Substitutions in a nanobody designed against ribonuclease H

The target was a ribonuclease H from an Armatimonadota bacterium, or possibly one domain of it. Enzymes of this family cleave the RNA strand of RNA–DNA hybrids.

Target sequence: MRVELWVDGASSGNHKRGRERRAGAGIVARSGRFQKEYSIPLGDATNQQAELIAVREGLLRIKNRAEADVVVYSDSAYAIGSLTADWKPKANVELIQETRALIAECRSFRMVKVAGHAGDPGNERANDLAVAATRRDAPHP

The site comprised two helical stretches, one bearing Ile80, Leu83 and Thr84 and the other running from Arg100 to Glu105. It also took in the loops that follow them, Ala85 to Trp87 and Cys106 to Arg107, and a strand from Phe109 to Met111.

The binder was a 115-residue nanobody, numbered here sequentially rather than by an antibody scheme.

Starting sequence: QLQLVESGGGLVQAGGSMRLSCAASRNVRLYAMGWHRQAPGKQRELVAKIVLDVTIYADSVKGRFTISRDNTKNTVYLQMNSLKVEDTAVYYCAAQSLIEDAGYWGQGTQVTVSS

Structure prediction before any mutation:
């Protein structure tokens, strides 16, 4: 079963005014003729964390990863480097390790770098979903 | 192009051990590397894989088989212990790129476990 994921993370304000960052993840998932979208508020997270979390959350929504051939489209060189190269991470270690475990569960996995704002409808839509999520509060415990 | 060459197969008695090797022509750390097997009349099945720093095993071989990787030799190994007759199969090395739409298979090596 082929699954395509367009993912994007966004974070507003690394903040110079002492306010919390507002991050979001956007995901467009496609399998055959079916498509689902997710817009996930992440609360206080960096851009790099939001990009990684978008991949993790996309993978978590695949019901049977062991039977899935997954392609992830991302504009993040950081996420692609962290998740397709066997380097020891120096930051975001637990998040990267968790995401790599999900990747290994897939029947096959590949990431493809897309250019931001390049007219890829999936990437543009994932970006819109991520930005929209930055304007909503993350759920409280 | 990635070339994969398996070696180390042969005849072994049940309860014995054997190590398979898969020599790759390029840097194995850029690929999801795995061992599959196909017994006569059955479909090819995953045995073990190593992806980045993660290993995964089929339930039927857990605790008996170990996949490992030597990046300096561009070689992946399958250590098989406590072998059973049902482990008899042709074993294939496989590689799948994590960044390109490219997958590769070796020629296979026969493992025969006699009682």
């Amino acid at each position: 079963m082929r699954v395509e994921l367009w993912v994007d993370g966004a974070s507003s304000g690394n903040h110079k005014r002492g306010r919390e960052r507002r991050a979001g993840a956007g995901i467009v998932a496609r399998s055959g003729r079916f498509q689902k979208e997710y817009s996930i508020p992440l609360g206080d997270a960096t851009n790099q964390q939001a990009e990684l979390i978008a991949v993790r959350e996309g993978l978590l929504r695949i019901k049977n990863r062991a039977e899935a051939d997954v392609v992830v489209y991302s504009d993040s060189a950081y996420a692609i480097g962290s998740l397709t190269a066997d380097w020891k991470p120096k930051a975001n270690v637990e998040l990267i390790q968790e995401t790599r475990a999900l990747i290994a569960e897939c029947r096959s996995f590949r990431m493809v770098k897309v250019a931001g704002h390049a007219g890829d409808p999936g990437n543009e839509r994932a970006n819109d979903l991520a930005v929209a999520a930055t304007r909503r509060d993350a759920p409280h415990p | 192009q990635l070339q994969l060459v398996e070696s180390g197969g042969g005849l072994v008695q049940a309860g014995g051990s054997m190590r398979l090797s898969c020599a790759a022509s390029r840097n194995v750390r850029l690929y999801a590397m795995g061992w599959h097997r196909q017994a006569p009349g059955k479909q090819r099945e995953l045995v073990a894989k190593i992806v980045l720093d993660v290993t995964i095993y089929a339930d039927s071989v857990k605790g008996r088989f170990t996949i490992s990787r030597d990046n300096t030799k561009n070689t992946v190994y399958l250590q098989m212990n406590s072998l059973k007759v049902e482990d008899t199969a042709v074993y294939y090395c496989a590689a799948q790129s994590l960044i390109e739409d490219a997958g590769y298979w070796g020629q296979g090596t026969q493992v025969t476990v006699s009682s």

All three binding loops reached the site. CDR1 lay by target Asp86, CDR2 spanned the helices, and CDR3 met target Thr84 and the strand, while binder Arg69, in the framework, formed a salt bridge with target Asp86. Each mutant was made from the best design so far, called the template, and compared with it. All structures and outcomes were computed predictions about the interface, not measurements.

1. Binding was evaluated for aspartate in place of Glu100, which was predicted to hurt it badly. This CDR3 residue only grazed target Arg110 in either form, but with the shorter side chain, neighbouring binder Asp101 lost its salt bridge to that arginine. The loss may have contributed, although the direct contacts at position 100 did not explain so large a drop.

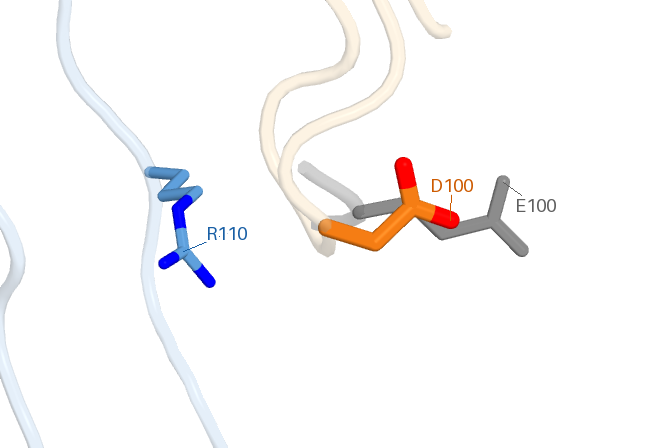
Aspartate in place of binder Glu100 beside target Arg110, with the old side chain gray, the new one orange and target residues blue. Dashes in these pictures mark polar contacts in a single prediction; the discussion ignores those that don't recur across predictions.

2. Carrying glutamate in place of Asp53, the binder formed a modelled interaction about as strong as the template's, and the substitution was not kept. The CDR2 aspartate had made a salt bridge with target Arg100, whereas the longer glutamate sat near the like charge of target Asp86. Binder Leu52 meanwhile gained packing against target Ile103, which may have offset the poorer electrostatics.

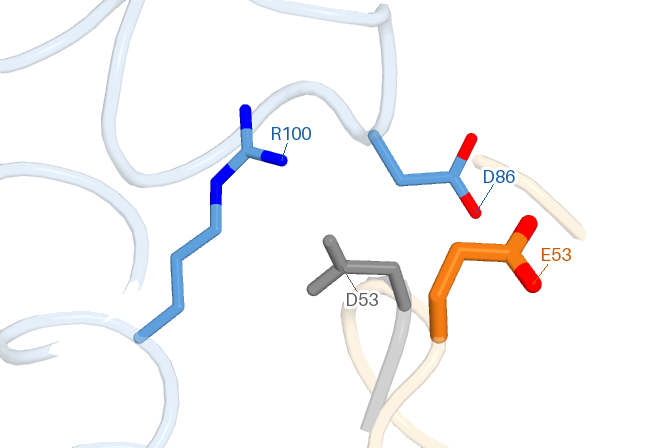
Glutamate in place of binder Asp53, with target Asp86 and Arg100.

3. With arginine in place of Leu52, the binder appeared in the predictions to fall far short of the template. The CDR2 leucine had rested against target Leu83, Thr84, Ala85, Asp86 and Arg100. Arginine lost the Leu83 contact but added a hydrogen bond to the Ala85 backbone and a salt bridge with Asp86. These bonds probably could not repay the cost of drawing a charged group out of water and setting it beside target Arg100.

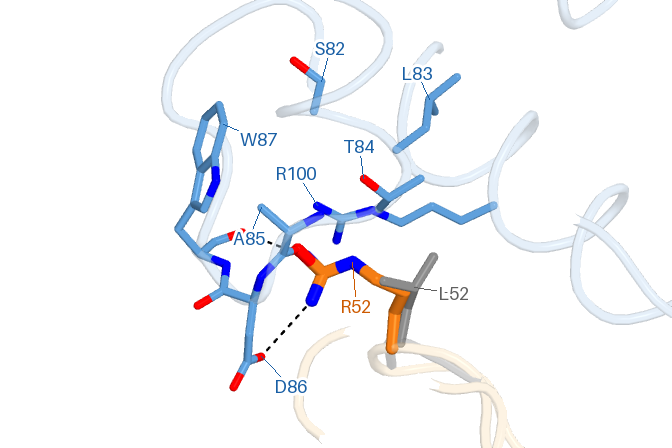
Arginine in place of binder Leu52, with target Ser82 through Trp87 and Arg100.

4. Carrying histidine in place of Arg29, the binder was probably no different from the template in predicted strength, and arginine stayed. In CDR1, the arginine had hydrogen-bonded to the backbone of target Asp86, which histidine hardly reached. That bond therefore seemed to contribute little, as is common where water can substitute for a partner.

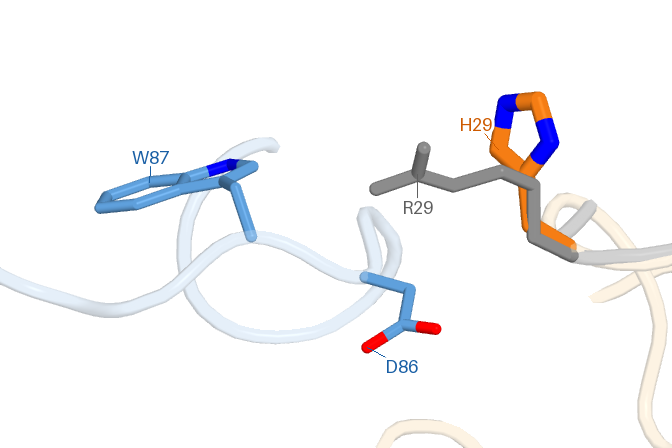
Histidine in place of binder Arg29, with target Asp86 and Trp87.

5. Binding was evaluated for tyrosine in place of Lys49, which sharply reduced its computed strength. The CDR2 lysine had donated hydrogen bonds to the backbone of target Ala104 and Cys106, where a helix ends and exposed carbonyls suit a positive amine. The mutant could not be placed reliably on the target, so its contacts were unknown. A rigid, neutral ring presumably could not do the lysine's job.

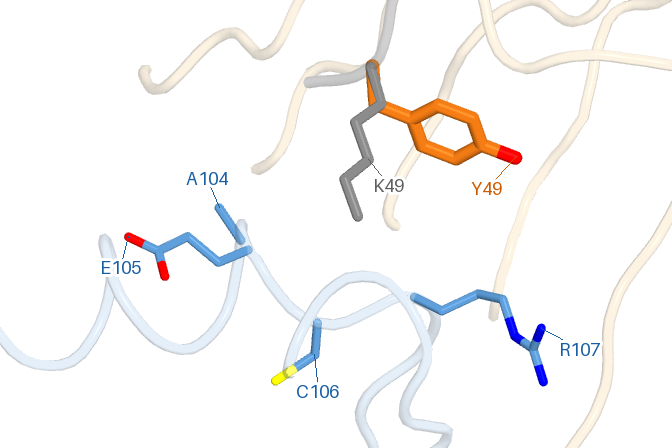
Tyrosine in place of binder Lys49, overlaid on the template's pose, with target Ala104 through Arg107.

6. Carrying valine in place of Ile99, the binder formed an interaction predicted to match the template's, so isoleucine remained. Both branched side chains lay against target Thr84 from CDR3. The extra carbon of isoleucine was apparently unnecessary for covering that surface.

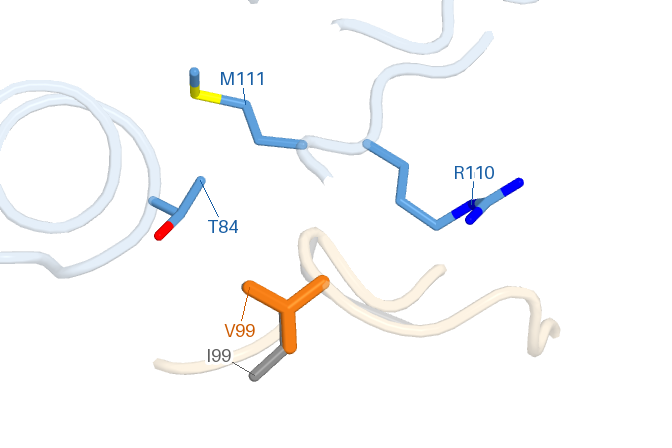
Valine in place of binder Ile99, with target Thr84, Arg110 and Met111.

7. With isoleucine in place of Leu52, the binder was predicted to outbind the template, and this mutant became the new one. Leucine had touched target Leu83 through Asp86 as well as Arg100, while isoleucine packed against just Thr84 and Arg100. The narrower footprint did not explain the gain. Branching nearer the backbone may have suited the local loop shape while keeping the position hydrophobic.

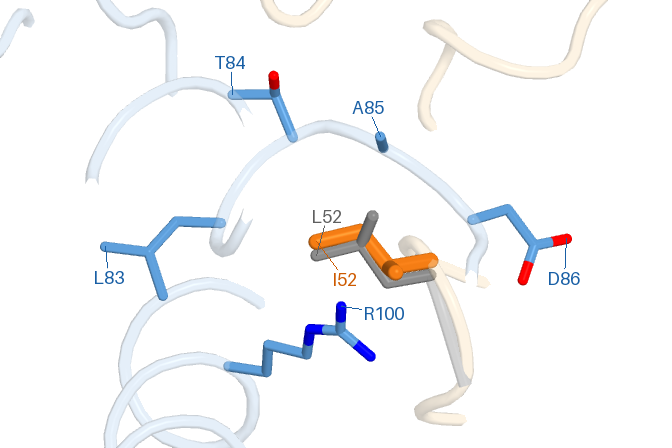
Isoleucine in place of binder Leu52, with target Leu83 through Asp86 and Arg100.

8. Carrying threonine in place of Leu30, the binder was probably stronger than the template, as modelled, and the substitution was carried forward. Both residues packed against target Ala85, and the differences lay elsewhere. Binder Arg29 gained a backbone-to-backbone hydrogen bond with target Asp86 and contact with Trp87, while binder Ile52 reached target Leu83. The smaller, more polar threonine may have let CDR1 settle closer to the target loop.

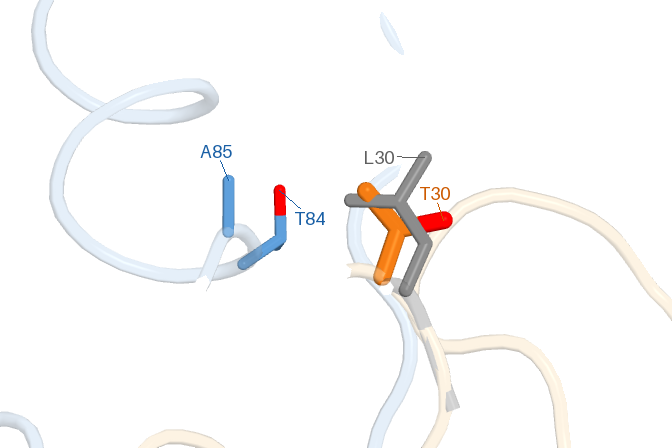
Threonine in place of binder Leu30, with target Thr84 and Ala85.

9. Binding was evaluated for asparagine in place of Ile99, which was predicted to weaken it. Isoleucine had packed against target Thr84, but asparagine only brushed Thr84, Arg110 and Met111. Binder Ile52 also traded contact with target Leu83 for Ala85, and binder Arg69 lost its packing against target Asp86. The polar amide was likely a poor replacement for a nonpolar surface over Thr84.

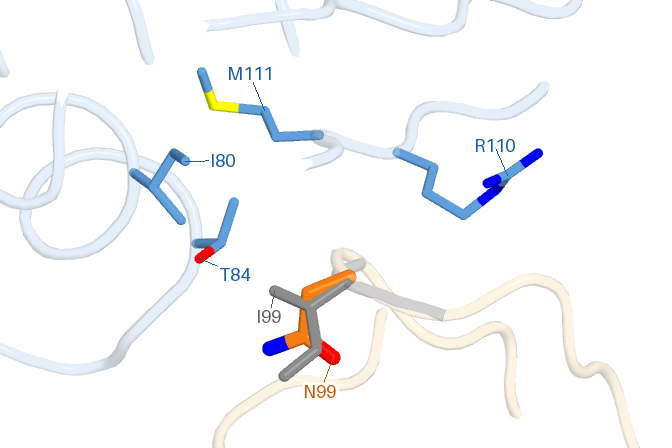
Asparagine in place of binder Ile99, with target Ile80, Thr84, Arg110 and Met111.

10. Carrying threonine in place of Ile99, the binder formed a computed interaction on a par with the template's, and the template stood. Threonine preserved the packing against target Thr84, although binder Arg29 lost contact with target Trp87. Unlike asparagine, threonine has a methyl group, which suggested that position 99 tolerated polarity if some nonpolar surface remained.

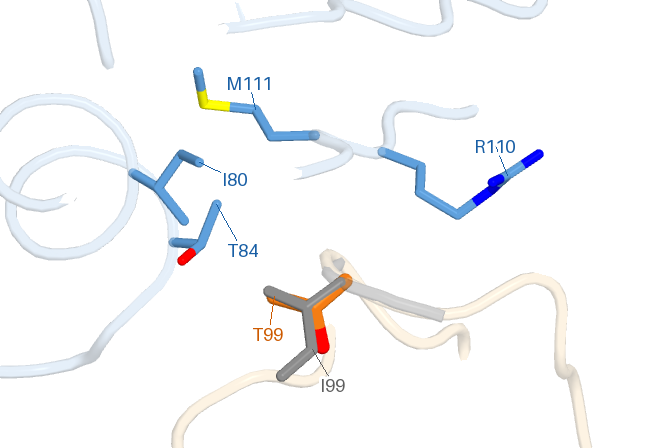
Threonine in place of binder Ile99, with target Ile80, Thr84, Arg110 and Met111.

11. With serine in place of Asp53, tryptophan in place of Leu98 and glutamate in place of Asp101, the binder was predicted to underperform the template by a wide margin. Binder Asp53 had paired with target Arg100, and binder Asp101 had leaned on target Arg110. Leu98, in CDR3, had packed against target Thr84 and Phe109 and made a main-chain hydrogen bond with Met111. No dependable arrangement emerged for the mutant. Crowding by the bulky tryptophan was plausible, but the three effects could not be separated.

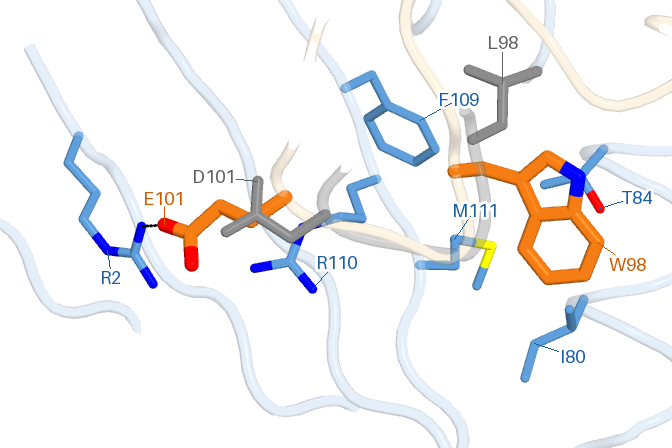
Tryptophan in place of binder Leu98 and glutamate in place of binder Asp101, with target Thr84, Phe109, Arg110 and Met111.

12. Carrying leucine in place of Arg29 and glutamate in place of Val54, the binder was expected to be far weaker than the template. Arg29 had bonded through its backbone to target Asp86 and lain against Trp87, while Val54, in CDR2, had covered target Arg100, Ala101 and Ala104. The mutant's position on the target was too uncertain to assign contacts. A carboxylate would be ill suited to that alanine-rich helix face, though neither substitution was tested alone.

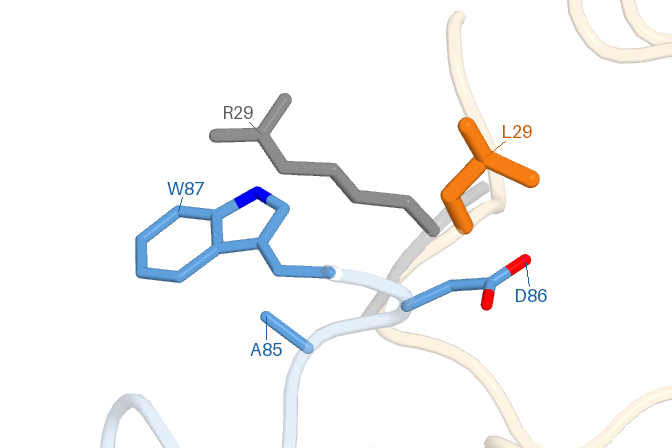
Leucine in place of binder Arg29, overlaid on the template's pose, with target Ala85, Asp86 and Trp87.

13. Binding was evaluated for phenylalanine in place of Leu98, which lowered its predicted strength. The ring kept leucine's packing against target Thr84 and Phe109, and the backbone bond to Met111 survived. Farther off, binder Val51 and Ile52 gained contact with target Ile103, but CDR1 lost its backbone-to-backbone bond with target Asp86 and its packing against Ala85 and Trp87. The larger side chain may have tilted the binder away from that loop.

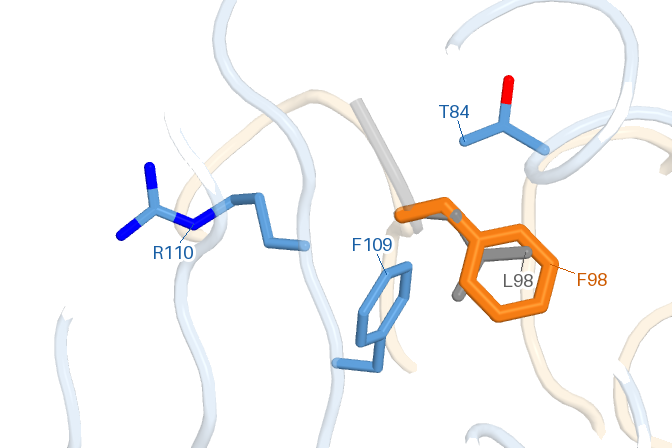
Phenylalanine in place of binder Leu98, with target Thr84, Phe109 and Arg110.

14. Carrying leucine in place of both Ile52 and Ile56, the binder formed a stronger modelled interaction than the template, and both substitutions were kept. Leu52 added target Ala85 to the contacts that isoleucine by then made with Leu83, Thr84, Asp86 and Arg100. Position 56, also in CDR2, lay against target Ala104 either way. Because isoleucine had earlier ranked above leucine at 52, the gain could have come from Leu56 or from a changed preference once Thr30 was present.

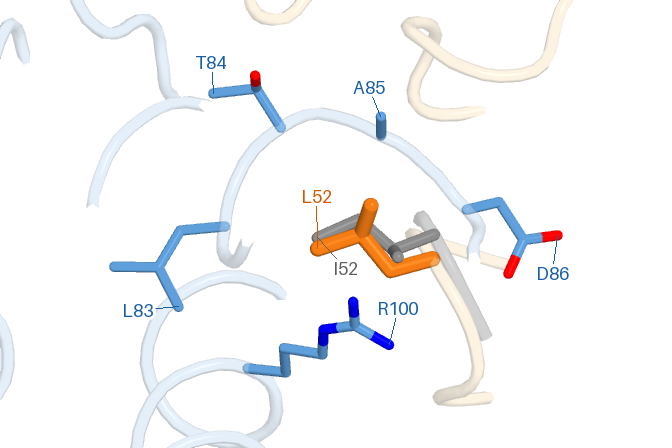
Leucine in place of binder Ile52, with target Leu83 through Asp86 and Arg100.

15. With leucine in place of Ile99, the binder appeared to match the template in computed binding, and the template was unchanged. Leucine covered target Thr84 as isoleucine, valine and threonine had. Keeping that contact seemed to matter more than where the side chain branched.

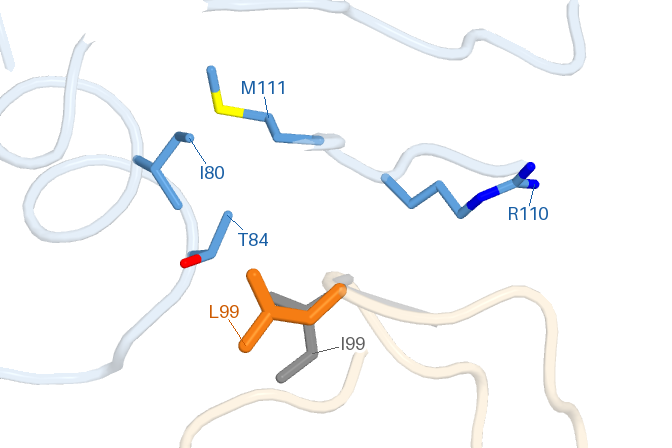
Leucine in place of binder Ile99, with target Ile80, Thr84, Arg110 and Met111.

16. Carrying glycine in place of Arg29 and arginine in place of Glu100, the binder was probably no different from the template in predicted affinity, and neither substitution was kept. Glycine held the backbone-to-backbone bond with target Asp86 but gave up arginine's other contacts with Asp86 and Trp87. Packing also lapsed between binder Thr30 and target Ala85, and between binder Arg69 and target Asp86. Binder position 100 still only skimmed target Arg110 despite its reversed charge. Unless their effects cancelled, neither original side chain seemed essential.

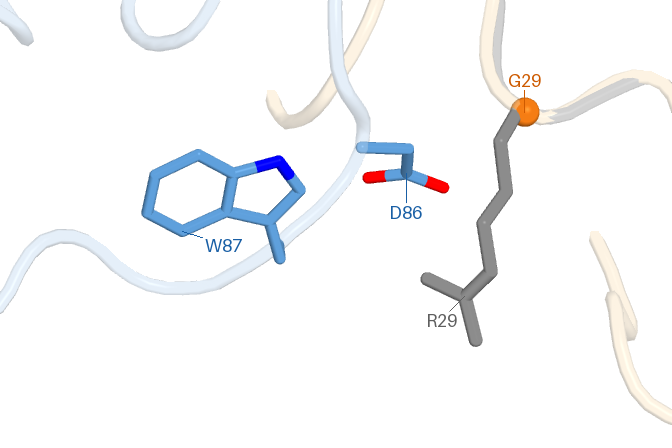
Glycine in place of binder Arg29, with target Asp86 and Trp87.

17. Binding was evaluated for glycine in place of Asp53, proline in place of Thr55 and leucine in place of Ile99, which together were predicted to help, and all were carried forward. Position 53 exchanged its salt bridge with target Arg100 for a hydrogen bond from its backbone to target Asp86. Position 55 made no lasting target contact in either form, and position 99 stayed against target Thr84. Binder Leu52 gained target Ile103, while binder Arg69 lost packing against target Asp86. Since Leu99 alone had been neutral, the gain may have come from reshaping CDR2, as glycine permits unusual backbone angles and proline restricts them. Neither of those two was tested separately.

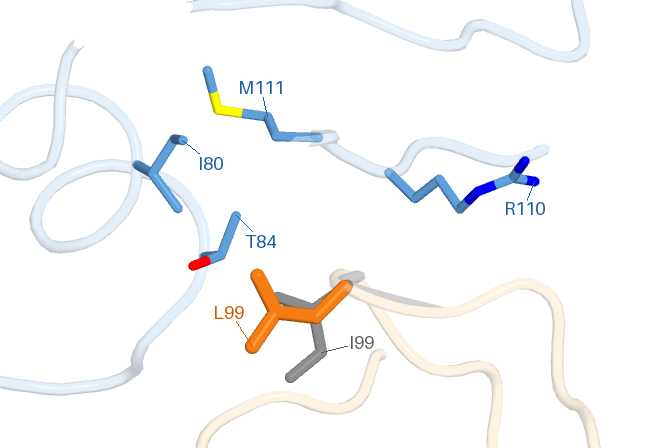
Leucine in place of binder Ile99 in the triple mutant, with target Ile80, Thr84, Arg110 and Met111.

18. With tyrosine in place of Val51, the binder was predicted to fall far below the template. The CDR2 valine had sat against target Ala104, but the mutant adopted a different pose, with tyrosine against target Ala138 and Pro139. There was probably no room for an aromatic ring so close to the helix.

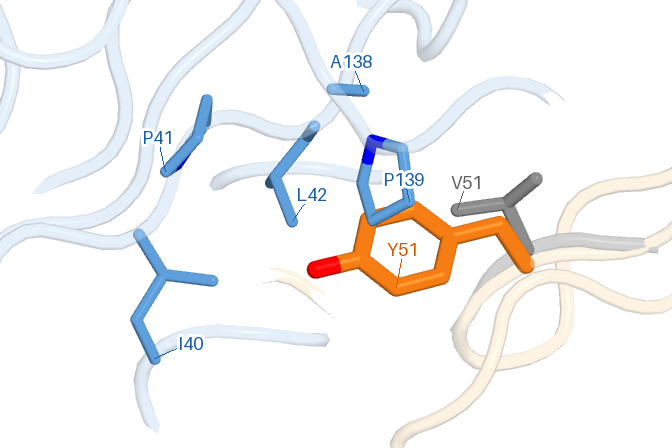
Tyrosine in place of binder Val51, with the template overlaid on the mutant's pose, near target Ile40 through Leu42, Ala138 and Pro139.

The best design overall was mutant 17, which ranked far above the start in predicted binding and had a confidently modelled interface. It differed from the start by threonine in place of Leu30, glycine in place of Asp53, proline in place of Thr55, and leucine in place of both Ile56 and Ile99.

Final sequence: QLQLVESGGGLVQAGGSMRLSCAASRNVRTYAMGWHRQAPGKQRELVAKIVLGVPLYADSVKGRFTISRDNTKNTVYLQMNSLKVEDTAVYYCAAQSLLEDAGYWGQGTQVTVSS

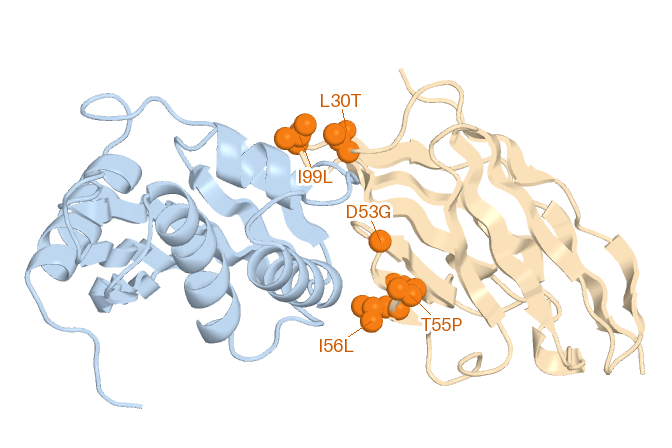
The whole final complex, with the target pale blue, the binder pale orange and the side chains that differ from the start as orange spheres.

Against this target, the predictions favored moderately sized aliphatic side chains over the helices, bordered by hydrogen bonds involving backbone atoms. In CDR2, that meant leucine or isoleucine at 52, between target Thr84 and Arg100, with binder Val51, Val54 and Leu56 gathered around target Ala104. They also favored keeping binder Lys49 at the end of that helix, and the best design combined Gly53 with Pro55. In CDR3, they preferred leucine at 98, against target Thr84 and Phe109 and backbone-bonded to Met111, while isoleucine, valine, leucine or threonine served at 99. In CDR1, they favored threonine over leucine at 30 and seemed tolerant at 29. Framework Arg69 and Asn71 supplied polar contacts to target Asp86, though neither was varied.

The predictions disfavored aromatic residues at binder positions 49, 51 and 98, arginine at 52, asparagine at 99 and aspartate at 100. Glutamate at 54 was suspect but never isolated. They gave little reason to pursue salt bridges at the expense of fit, since a mutant that added one fared far worse and the best design had given up the one to target Arg100.